The target was the putative pre-16S rRNA nuclease from Comamonadaceae.

Target sequence: MSAPVLDVPPHFNTFLAFDYGLKRTGVAVGNRLLRTATAQSTIKAEGDARLAQAELRVKEWQPDALVVGVPFHPDGASHDNTLRARKFARQLRGRLKLQVYEVDERYSTTEALAGGARDPDGGAACVILEQFLRSLP

Starting minibinder sequence: QEDAFNRYRKRQPYVVRIFRRLMRRLRDELAGMSESERKELGEKEIRRAIIFIYKLNFRAFLEAAAAALDEDFDDDDDDDDDDQ

In silico complex, binder last:
Amino acid sequence: MSAPVLDVPPHFNTFLAFDYGLKRTGVAVGNRLLRTATAQSTIKAEGDARLAQAELRVKEWQPDALVVGVPFHPDGASHDNTLRARKFARQLRGRLKLQVYEVDERYSTTEALAGGARDPDGGAACVILEQFLRSLP
Amino acid sequence: QEDAFNRYRKRQPYVVRIFRRLMRRLRDELAGMSESERKELGEKEIRRAIIFIYKLNFRAFLEAAAAALDEDFDDDDDDDDDDQ
């Protein structure tokens, strides 16, 4: 199954990405011209506190848009974390009034390996964001 | 031996390495563009990328300084070192 093409405005250059987890949410920040992502400190909060922490990161970095990794079973079926990640993306859109791009995490590991010999131990949020940045023209 | 100054000093080379890597990547991306491609990109986006790198660097230095001053997380647990 091919990933959908994201329609991202050409003037969007700075992004924050989130790797949703039940108790921990990974964070990365990146810029389109650099095509690389840098890990930020993990959000160790749940519910509204998680959203409040995400808002603080948005105030710090002033991104043009947000990116949320969405995990699927290998065959593309949804599981609980799929639904929770998509709910988190909806909450970000509503709370922060920014575009939120959802990225299918099944393709991120393959792109990290294809990007060189570098071990993708830099965090899942960085892998997600670098995959997103590589998909942009 | 692990006072705040030593903890801060140990983190500085890492922060400088990240900064240098990002500045080199920006240089390489710009060097790969023609003059017309660089003009189409615009000075605004180049300035935004430079500012972005400096923000990462400044944030990294602040985090290094905060970690050096916050002994609760650097080594606030009891060590297994028997200090008579």
């Amino acid at each position: 199954m091919s990933a959908p093409v994201l329609d991202v405005p050409p003037h969007f250059n700075t992004f924050l990405a989130f790797d949703y987890g039940l108790k921990r949410t990974g964070v990365a920040v990146g810029n389109r011209l650099l095509r690389t992502a840098t890990a930020q400190s993990t959000i160790k909060a749940e519910g509204d506190a998680r959203l409040a922490q995400a808002e603080l990161r948005v105030k710090e970095w002033q991104p043009d848009a947000l990116v949320v990794g969405v995990p699927f079973h290998p065959d593309g079926a949804s599981h609980d974390n799929t639904l929770r990640a998509r709910k988190f993306a909806r909450q970000l859109r509503g709370r922060l009034k920014l575009q939120v791009y959802e990225v299918d995490e099944r393709y991120s590991t393959t792109e990290a390996l294809a990007g060189g010999a570098r071990d993708p131990d830099g965090g899942a949020a960085c892998v997600i964001l670098e995959q997103f940045l590589r998909s942009l023209p | 031996q692990e006072d705040a100054f030593n903890r801060y000093r140990k983190r500085q080379p890492y922060v400088v390495r990240i900064f240098r890597r990002l500045m080199r990547r920006l240089r390489d991306e710009l060097a790969g563009m023609s003059e017309s491609e660089r003009k189409e990109l615009g000075e605004k986006e180049i300035r935004r990328a430079i500012i972005f790198i400096y923000k990462l660097n400044f944030r990294a230095f602040l985090e290094a300084a905060a970690a050096a001053l916050d002994e609760d997380f650097d080594d606030d647990d009891d060590d297994d070192d028997d200090d008579q």

Nothing was measured in the laboratory: all structures were computed, and each effect was judged from the predicted interface.

## Variant 1: position 79

Alanine in place of the binder's Asp79 left predicted affinity essentially unchanged. Neither side chain made lasting contact with the target from this position in the acidic tail. Elsewhere, binder Glu45 came near the like-charged target Asp64, without evident cost. The starting design remained the parent sequence, the best so far and the basis for further changes.

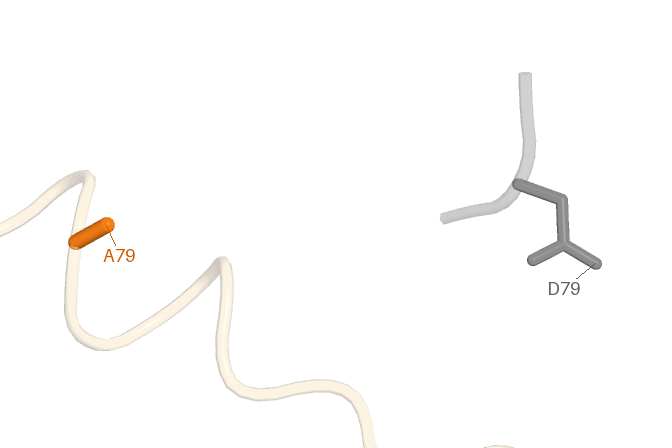
Alanine in place of Asp79, with the old binder laid onto the new pose; old side chains are gray, new ones orange and target residues blue, though none is near enough to appear here. Only one of the repeated predictions is pictured each time, with dashes for its possible hydrogen bonds; some don't hold up in repeat predictions, and the text doesn't count them.

## Variant 2: position 33

Isoleucine in place of the binder's Met33 caused a large predicted loss. This loop methionine had only grazed target Leu33, yet the variant could not be placed reliably on the target. So slight a contact did not explain the result, although a β-branched side chain may have suited the loop's shape poorly. The change was dropped.

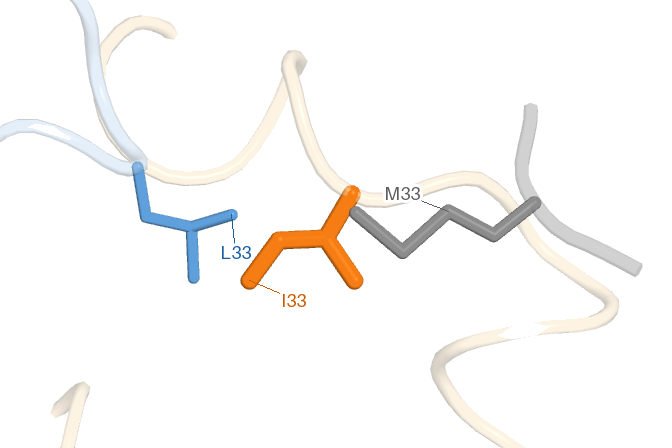
Isoleucine in place of Met33 near target Leu33, with the variant laid onto the earlier design's pose.

## Variant 3: positions 41 and 56

With aspartate in place of Leu41 and glutamate in place of Leu56, the binder was predicted to bind far worse. Leu41, in its second helix, had rested against target Leu33, and Leu56, in its third, against target Thr38 and Trp61. No dependable complex emerged. Carboxylates are costly to bury against nonpolar surfaces, so either change could have been responsible, and neither was kept.

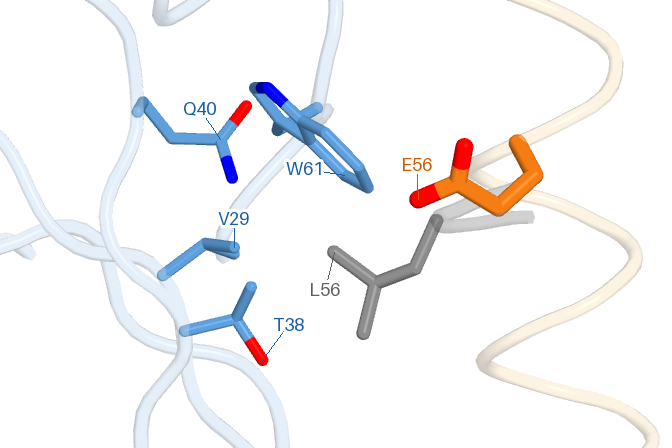
Glutamate in place of Leu56, with target Val29, Thr38, Gln40 and Trp61.

## Variant 4: positions 25 and 45

Glutamine in place of Arg25, together with lysine in place of Glu45, made little difference to predicted affinity. In the binder's first helix, Arg25 had lain against target Leu34 and Thr36; glutamine kept the Thr36 contact and hydrogen-bonded to the Leu34 backbone. In the third helix, lysine exchanged the glutamate's hydrogen bond to target Asn13 for one to the backbone of target Pro10. Both sites appeared to accept alternative polar contacts, and the parent sequence was retained.

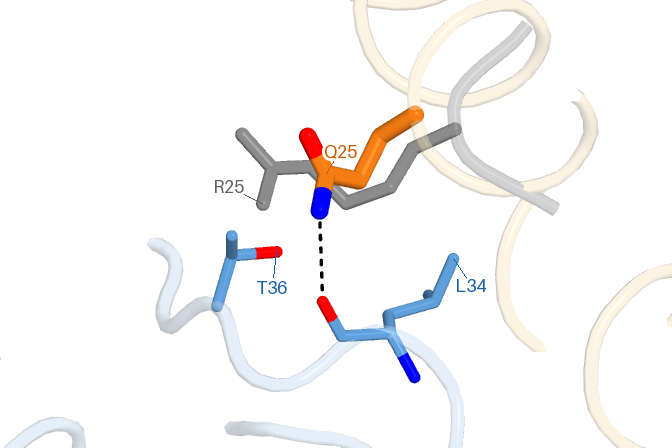
Glutamine in place of Arg25, with target Leu34 and Thr36.

## Variant 5: positions 45 and 52

Predicted affinity was much lower with arginine in place of Glu45 and asparagine in place of Phe52. The binder's phenylalanine had sat among target Thr14, Val29, Gly30, Asn31, Leu34 and Trp61, a surface that a small amide could hardly cover. The variant's binding mode was uncertain, and it was discarded. Since position 45 had accepted lysine, removal of the ring was the likelier cause, though it was not tested alone.

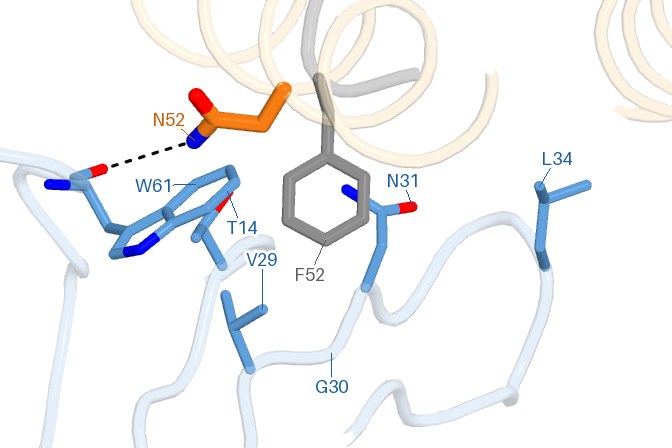
Asparagine in place of Phe52, with target Thr14, Val29, Gly30, Asn31, Leu34 and Trp61.

## Variant 6: positions 45 and 55

A large predicted loss followed from isoleucine in place of Glu45 and histidine in place of Lys55. In the binder's third helix, Lys55 had lain along target Trp61 and hydrogen-bonded to the backbone of target Glu60. Histidine may have lacked the reach for this, while isoleucine could not reproduce the hydrogen bond to target Asn13. The complex was poorly defined, and the pair was set aside.

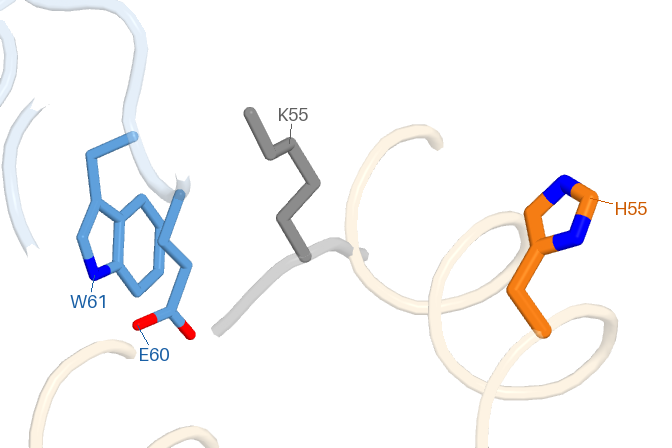
Histidine in place of Lys55 near target Glu60 and Trp61, with the variant laid onto the earlier design's pose.

## Variant 7: positions 45 and 55

The binder carrying leucine in place of Glu45 and alanine in place of Lys55 was predicted to bind much worse. Neither new side chain could form the earlier hydrogen bonds to target Asn13 and Glu60, and alanine offered little surface to target Trp61. No reliable arrangement was found, and the two effects could not be separated. The parent sequence stood.

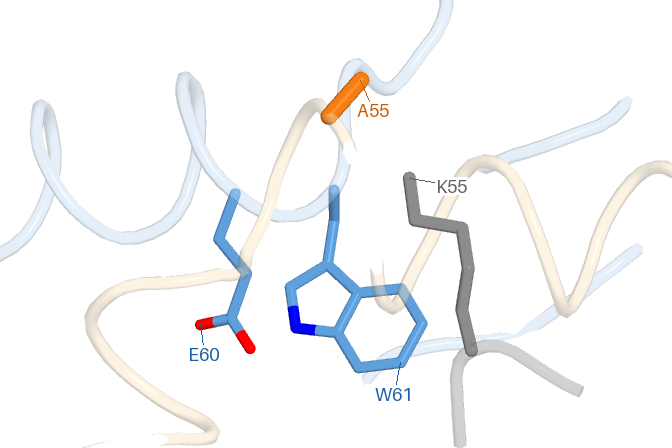
Alanine in place of Lys55 near target Glu60 and Trp61, with the variant laid onto the earlier design's pose.

## Variant 8: position 26

Tyrosine in place of Leu26 sharply lowered predicted affinity. From the binder's first helix, the leucine had nestled against target Leu33 and Leu34, whereas the variant found no convincing fit. The larger, rigid ring and its hydroxyl probably did not suit this aliphatic patch. Leucine was retained.

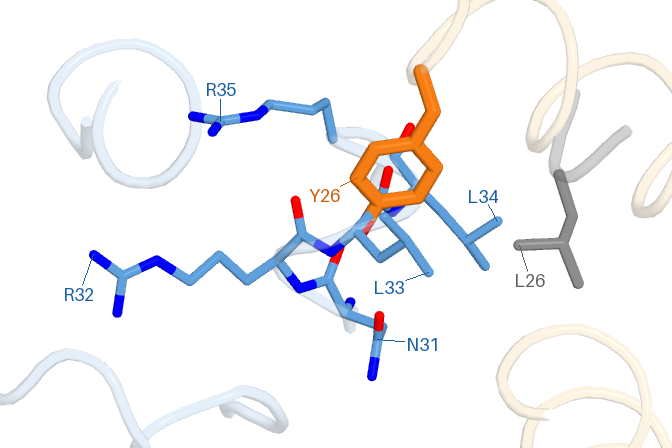
Tyrosine in place of Leu26 near target Asn31, Arg32, Leu33, Leu34 and Arg35, with the variant laid onto the earlier design's pose.

## Variant 9: positions 45 and 73

Serine in place of Glu45 and aspartate in place of Phe73 gave a predicted gain. Serine preserved the hydrogen bond to target Asn13, and binder Arg48 formed a new one to the same residue. Position 73, in the binder's tail, had no persistent target contact before or after. A short, uncharged side chain at 45 may have eased the approach to Asn13, but neither change was isolated. Both entered the parent sequence.

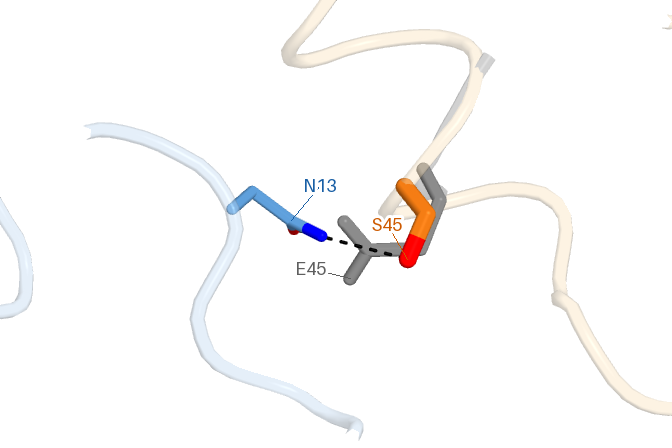
Serine in place of Glu45, with target Asn13.

## Variant 10: position 56

With valine in place of Leu56, the binder was predicted to bind better. Valine touched target Thr38 and Trp61 just as leucine had, so the contacts alone did not account for the gain. A more compact side chain may have let the third helix sit more comfortably while keeping the site nonpolar. Valine was carried forward.

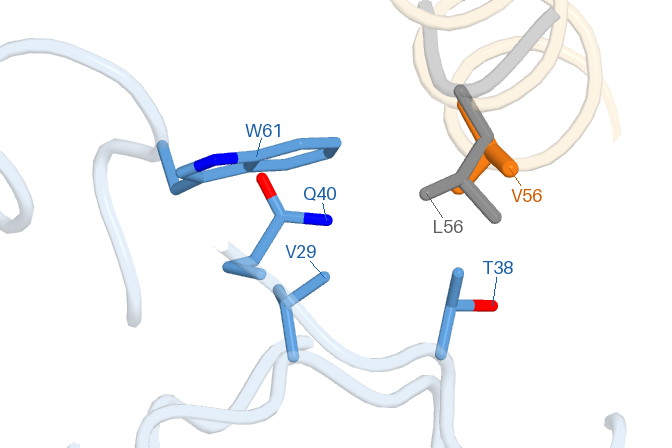
Valine in place of Leu56, with target Val29, Thr38, Gln40 and Trp61.

## Variant 11: positions 59 and 72

Histidine in place of Arg59 and isoleucine in place of Asp72 produced no clear predicted gain or loss. The binder's arginine had formed a salt bridge with target Glu60. Histidine hydrogen-bonded to that glutamate and lay against both it and target Trp61, which may have compensated. Position 72, at the end of the third helix, stayed clear of the target. Neither change was adopted.

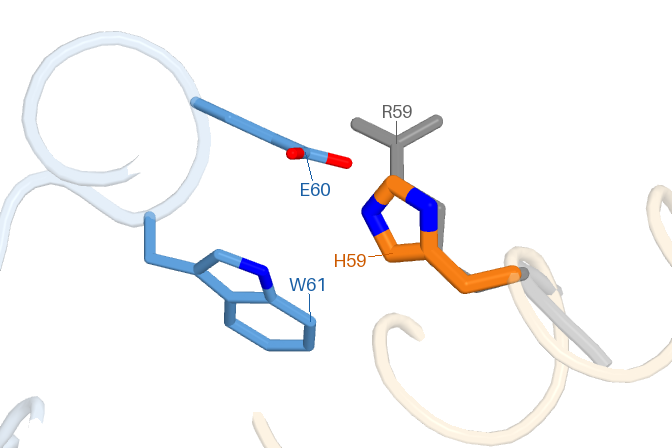
Histidine in place of Arg59, with target Glu60 and Trp61.

## Variant 12: positions 59 and 79

Predicted affinity held level with histidine in place of Arg59 and alanine in place of Asp79. Histidine again traded the salt bridge to target Glu60 for a hydrogen bond and leaned on target Trp61, while the binder's tail position remained unengaged. The parent sequence was kept.

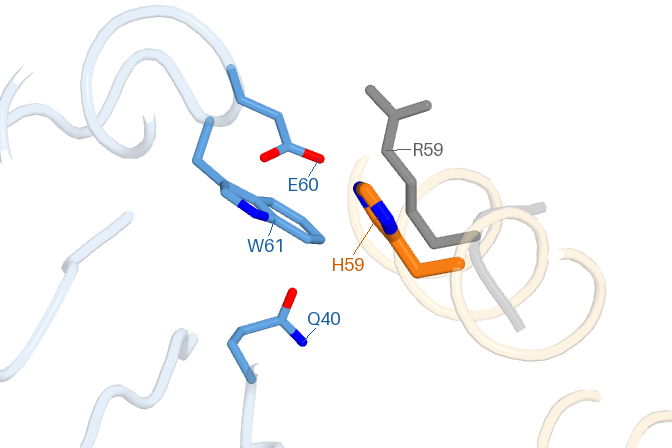
Histidine in place of Arg59, with target Gln40, Glu60 and Trp61.

## Variant 13: positions 49 and 53

Lysine in place of Ala49, combined with tyrosine in place of Ile53, led to a large predicted loss. These residues, one turn apart in the binder's third helix, had touched target Leu33 and Leu34, respectively. The variant had no well-defined position on the target, plausibly because the changes brought bulk and polarity into a close nonpolar contact. Both were rejected.

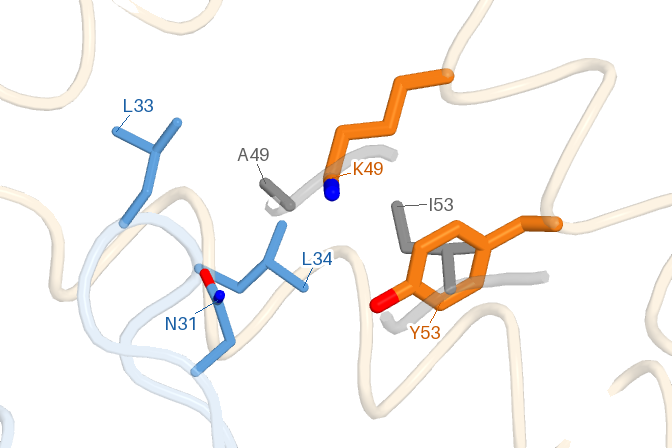
Lysine in place of Ala49 and tyrosine in place of Ile53 near target Asn31, Leu33 and Leu34, with the variant laid onto the earlier design's pose.

## Variant 14: positions 41 and 59

Glutamine in place of Leu41 and tyrosine in place of Arg59 left predicted affinity far lower. The first change put a polar amide where leucine had met target Leu33, and the second removed the charge paired with target Glu60. The modelled complex was unreliable. Leu41 had now been replaced in both this variant and variant 3 with similar results, but never alone. The parent sequence was unchanged.

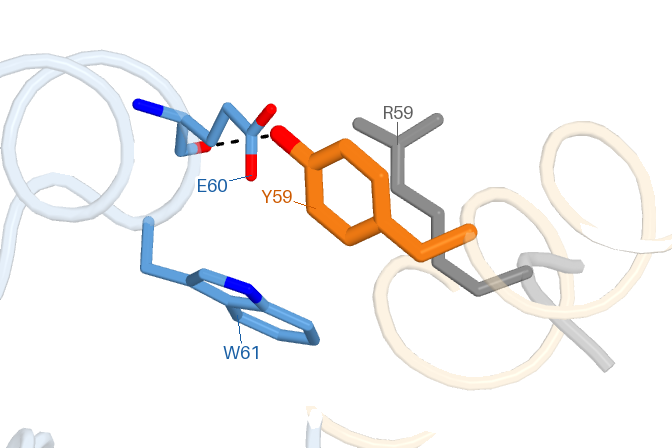
Tyrosine in place of Arg59, with target Glu60 and Trp61.

## Variant 15: positions 49 and 59

With tyrosine in place of Ala49 and alanine in place of Arg59, the binder was predicted to bind far worse. Its placement became uncertain. Tyrosine may have been too large for the space beside target Leu33, and alanine could offer target Glu60 neither a salt bridge nor a hydrogen bond. Either could have mattered, and neither was carried forward.

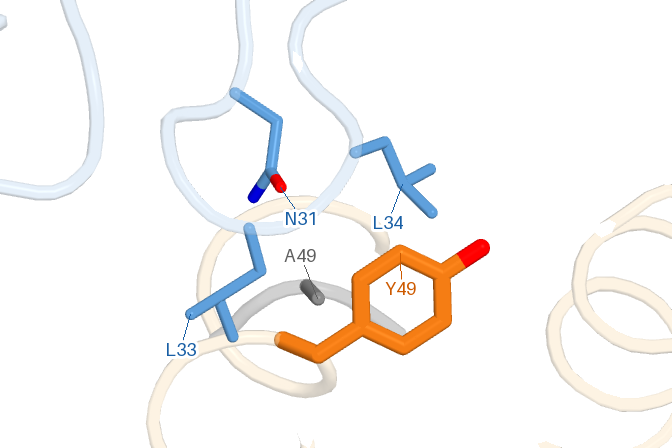
Tyrosine in place of Ala49, with target Asn31, Leu33 and Leu34.

## Variant 16: positions 29 and 48

Predicted affinity was higher with isoleucine in place of Glu29 and alanine in place of Arg48. In the binder's first helix, glutamate had only brushed target Leu33, Leu34 and Arg35, whereas isoleucine settled against both leucines. Alanine stayed in contact with target Asn13 but gave up the arginine's salt bridge to target Asp64. Binder Arg25 and Ser45 gained hydrogen bonds to target Thr36 and Asn13, respectively, and binder Ala49 reached target Leu34. Better nonpolar coverage and a closer fit were plausible explanations, though the changes were not separated. Both joined the parent sequence.

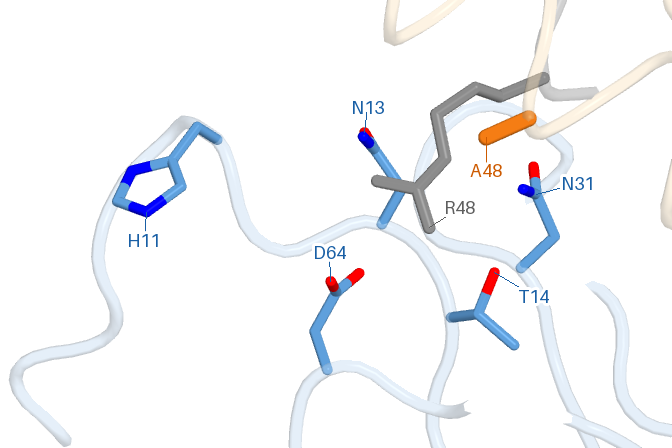
Alanine in place of Arg48, with target His11, Asn13, Thr14, Asn31 and Asp64.

## Variant 17: position 60

Arginine in place of the binder's Ala60 had no appreciable effect on predicted affinity. Alanine had made no sustained target contact from the third helix, while arginine hydrogen-bonded to target Thr38 and formed salt bridges with target Asp119 and Asp121. The cost of desolvating and ordering a long charged side chain may have offset these interactions. Alanine was retained.

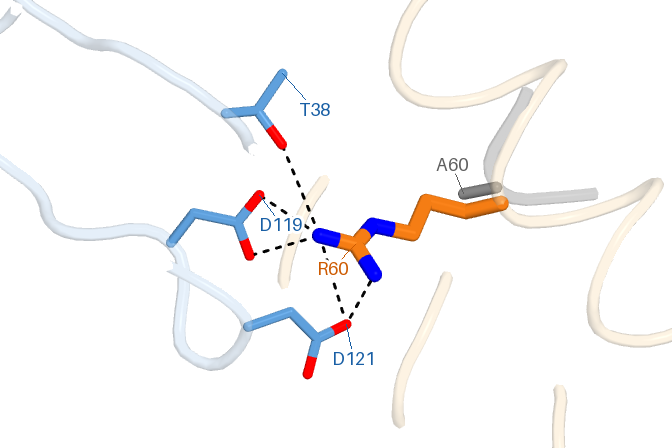
Arginine in place of Ala60, with target Thr38, Asp119 and Asp121.

## Variant 18: positions 55 and 59

Valine in place of Lys55 and serine in place of Arg59 brought a large predicted loss. Both shortened binder side chains that had reached target Glu60, the lysine to its backbone and the arginine to its carboxylate. The lysine had also covered target Trp61. No trustworthy complex was obtained, perhaps because this edge of the interface had lost its anchors. The pair was dropped.

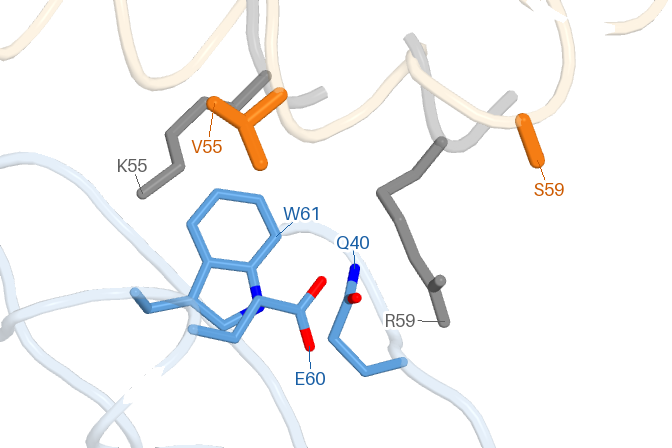
Valine in place of Lys55 and serine in place of Arg59, with target Gln40, Glu60 and Trp61.

## Variant 19: position 59

With histidine in place of Arg59 as its only change, the binder was predicted to bind about as well as the parent sequence. A hydrogen bond to target Glu60, plus contact with that residue and target Trp61, again replaced the salt bridge. The salt bridge thus appeared dispensable when other interactions stood in for it. Arginine was kept.

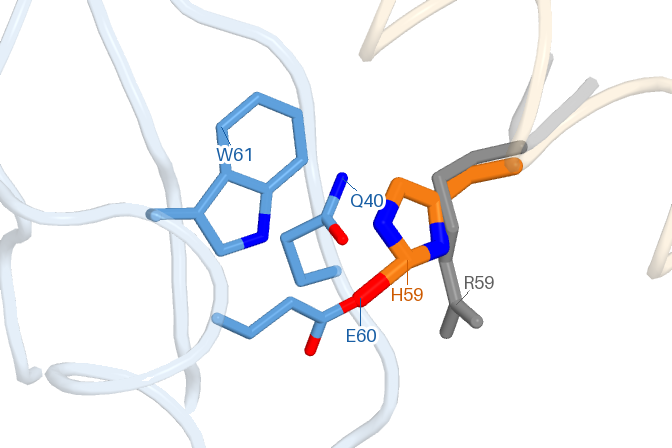
Histidine in place of Arg59, with target Gln40, Glu60 and Trp61.

## The resulting design and the target's preferences

Variant 16 was the best design overall, with a confidently modelled interface and much higher predicted affinity than the start. It carried isoleucine in place of Glu29, serine in place of Glu45, alanine in place of Arg48, valine in place of Leu56 and aspartate in place of Phe73.

Final sequence: QEDAFNRYRKRQPYVVRIFRRLMRRLRDILAGMSESERKELGEKSIRAAIIFIYKVNFRAFLEAAAAALDEDDDDDDDDDDDDQ

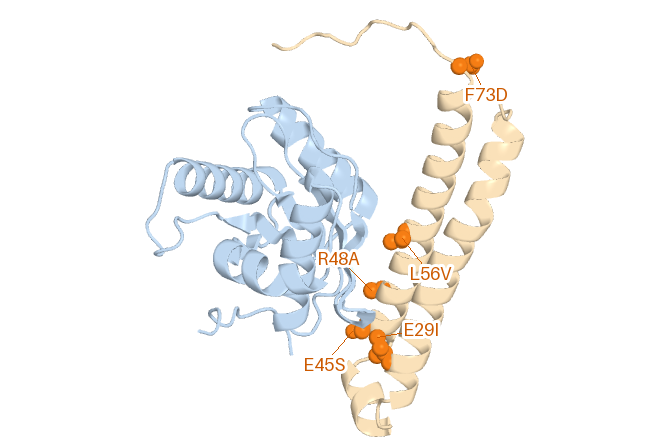
The final complex, with the target in pale blue, the binder in pale orange and side chains differing from the start as orange spheres.

The predictions favored a closely fitted nonpolar surface around target Leu33 and Leu34, supplied by binder Leu26, Ile29, Leu41, Ala49 and Ile53. Binder Phe52 spanned the surface from target Leu34 to Trp61, and valine was preferred to leucine at position 56, against target Thr38 and Trp61.

At the edges, the predictions favored small residues at binder positions 45 and 48 near target Asn13, with serine providing a hydrogen bond. Binder position 25 accepted arginine or glutamine beside target Leu34 and Thr36. Target Glu60 and Trp61 were best served by lysine at binder position 55 and either arginine or histidine at 59. Extra salt bridges from position 60 and changes at 72 or 79 offered no evident advantage.

The predictions argued against tyrosine at binder position 26 and isoleucine at 33, each tested alone. On the less certain evidence of paired changes, they also disfavored bulky residues at 49 and 53, polar or charged residues at 41, 52 and 56, and replacement of Lys55 with a shorter side chain.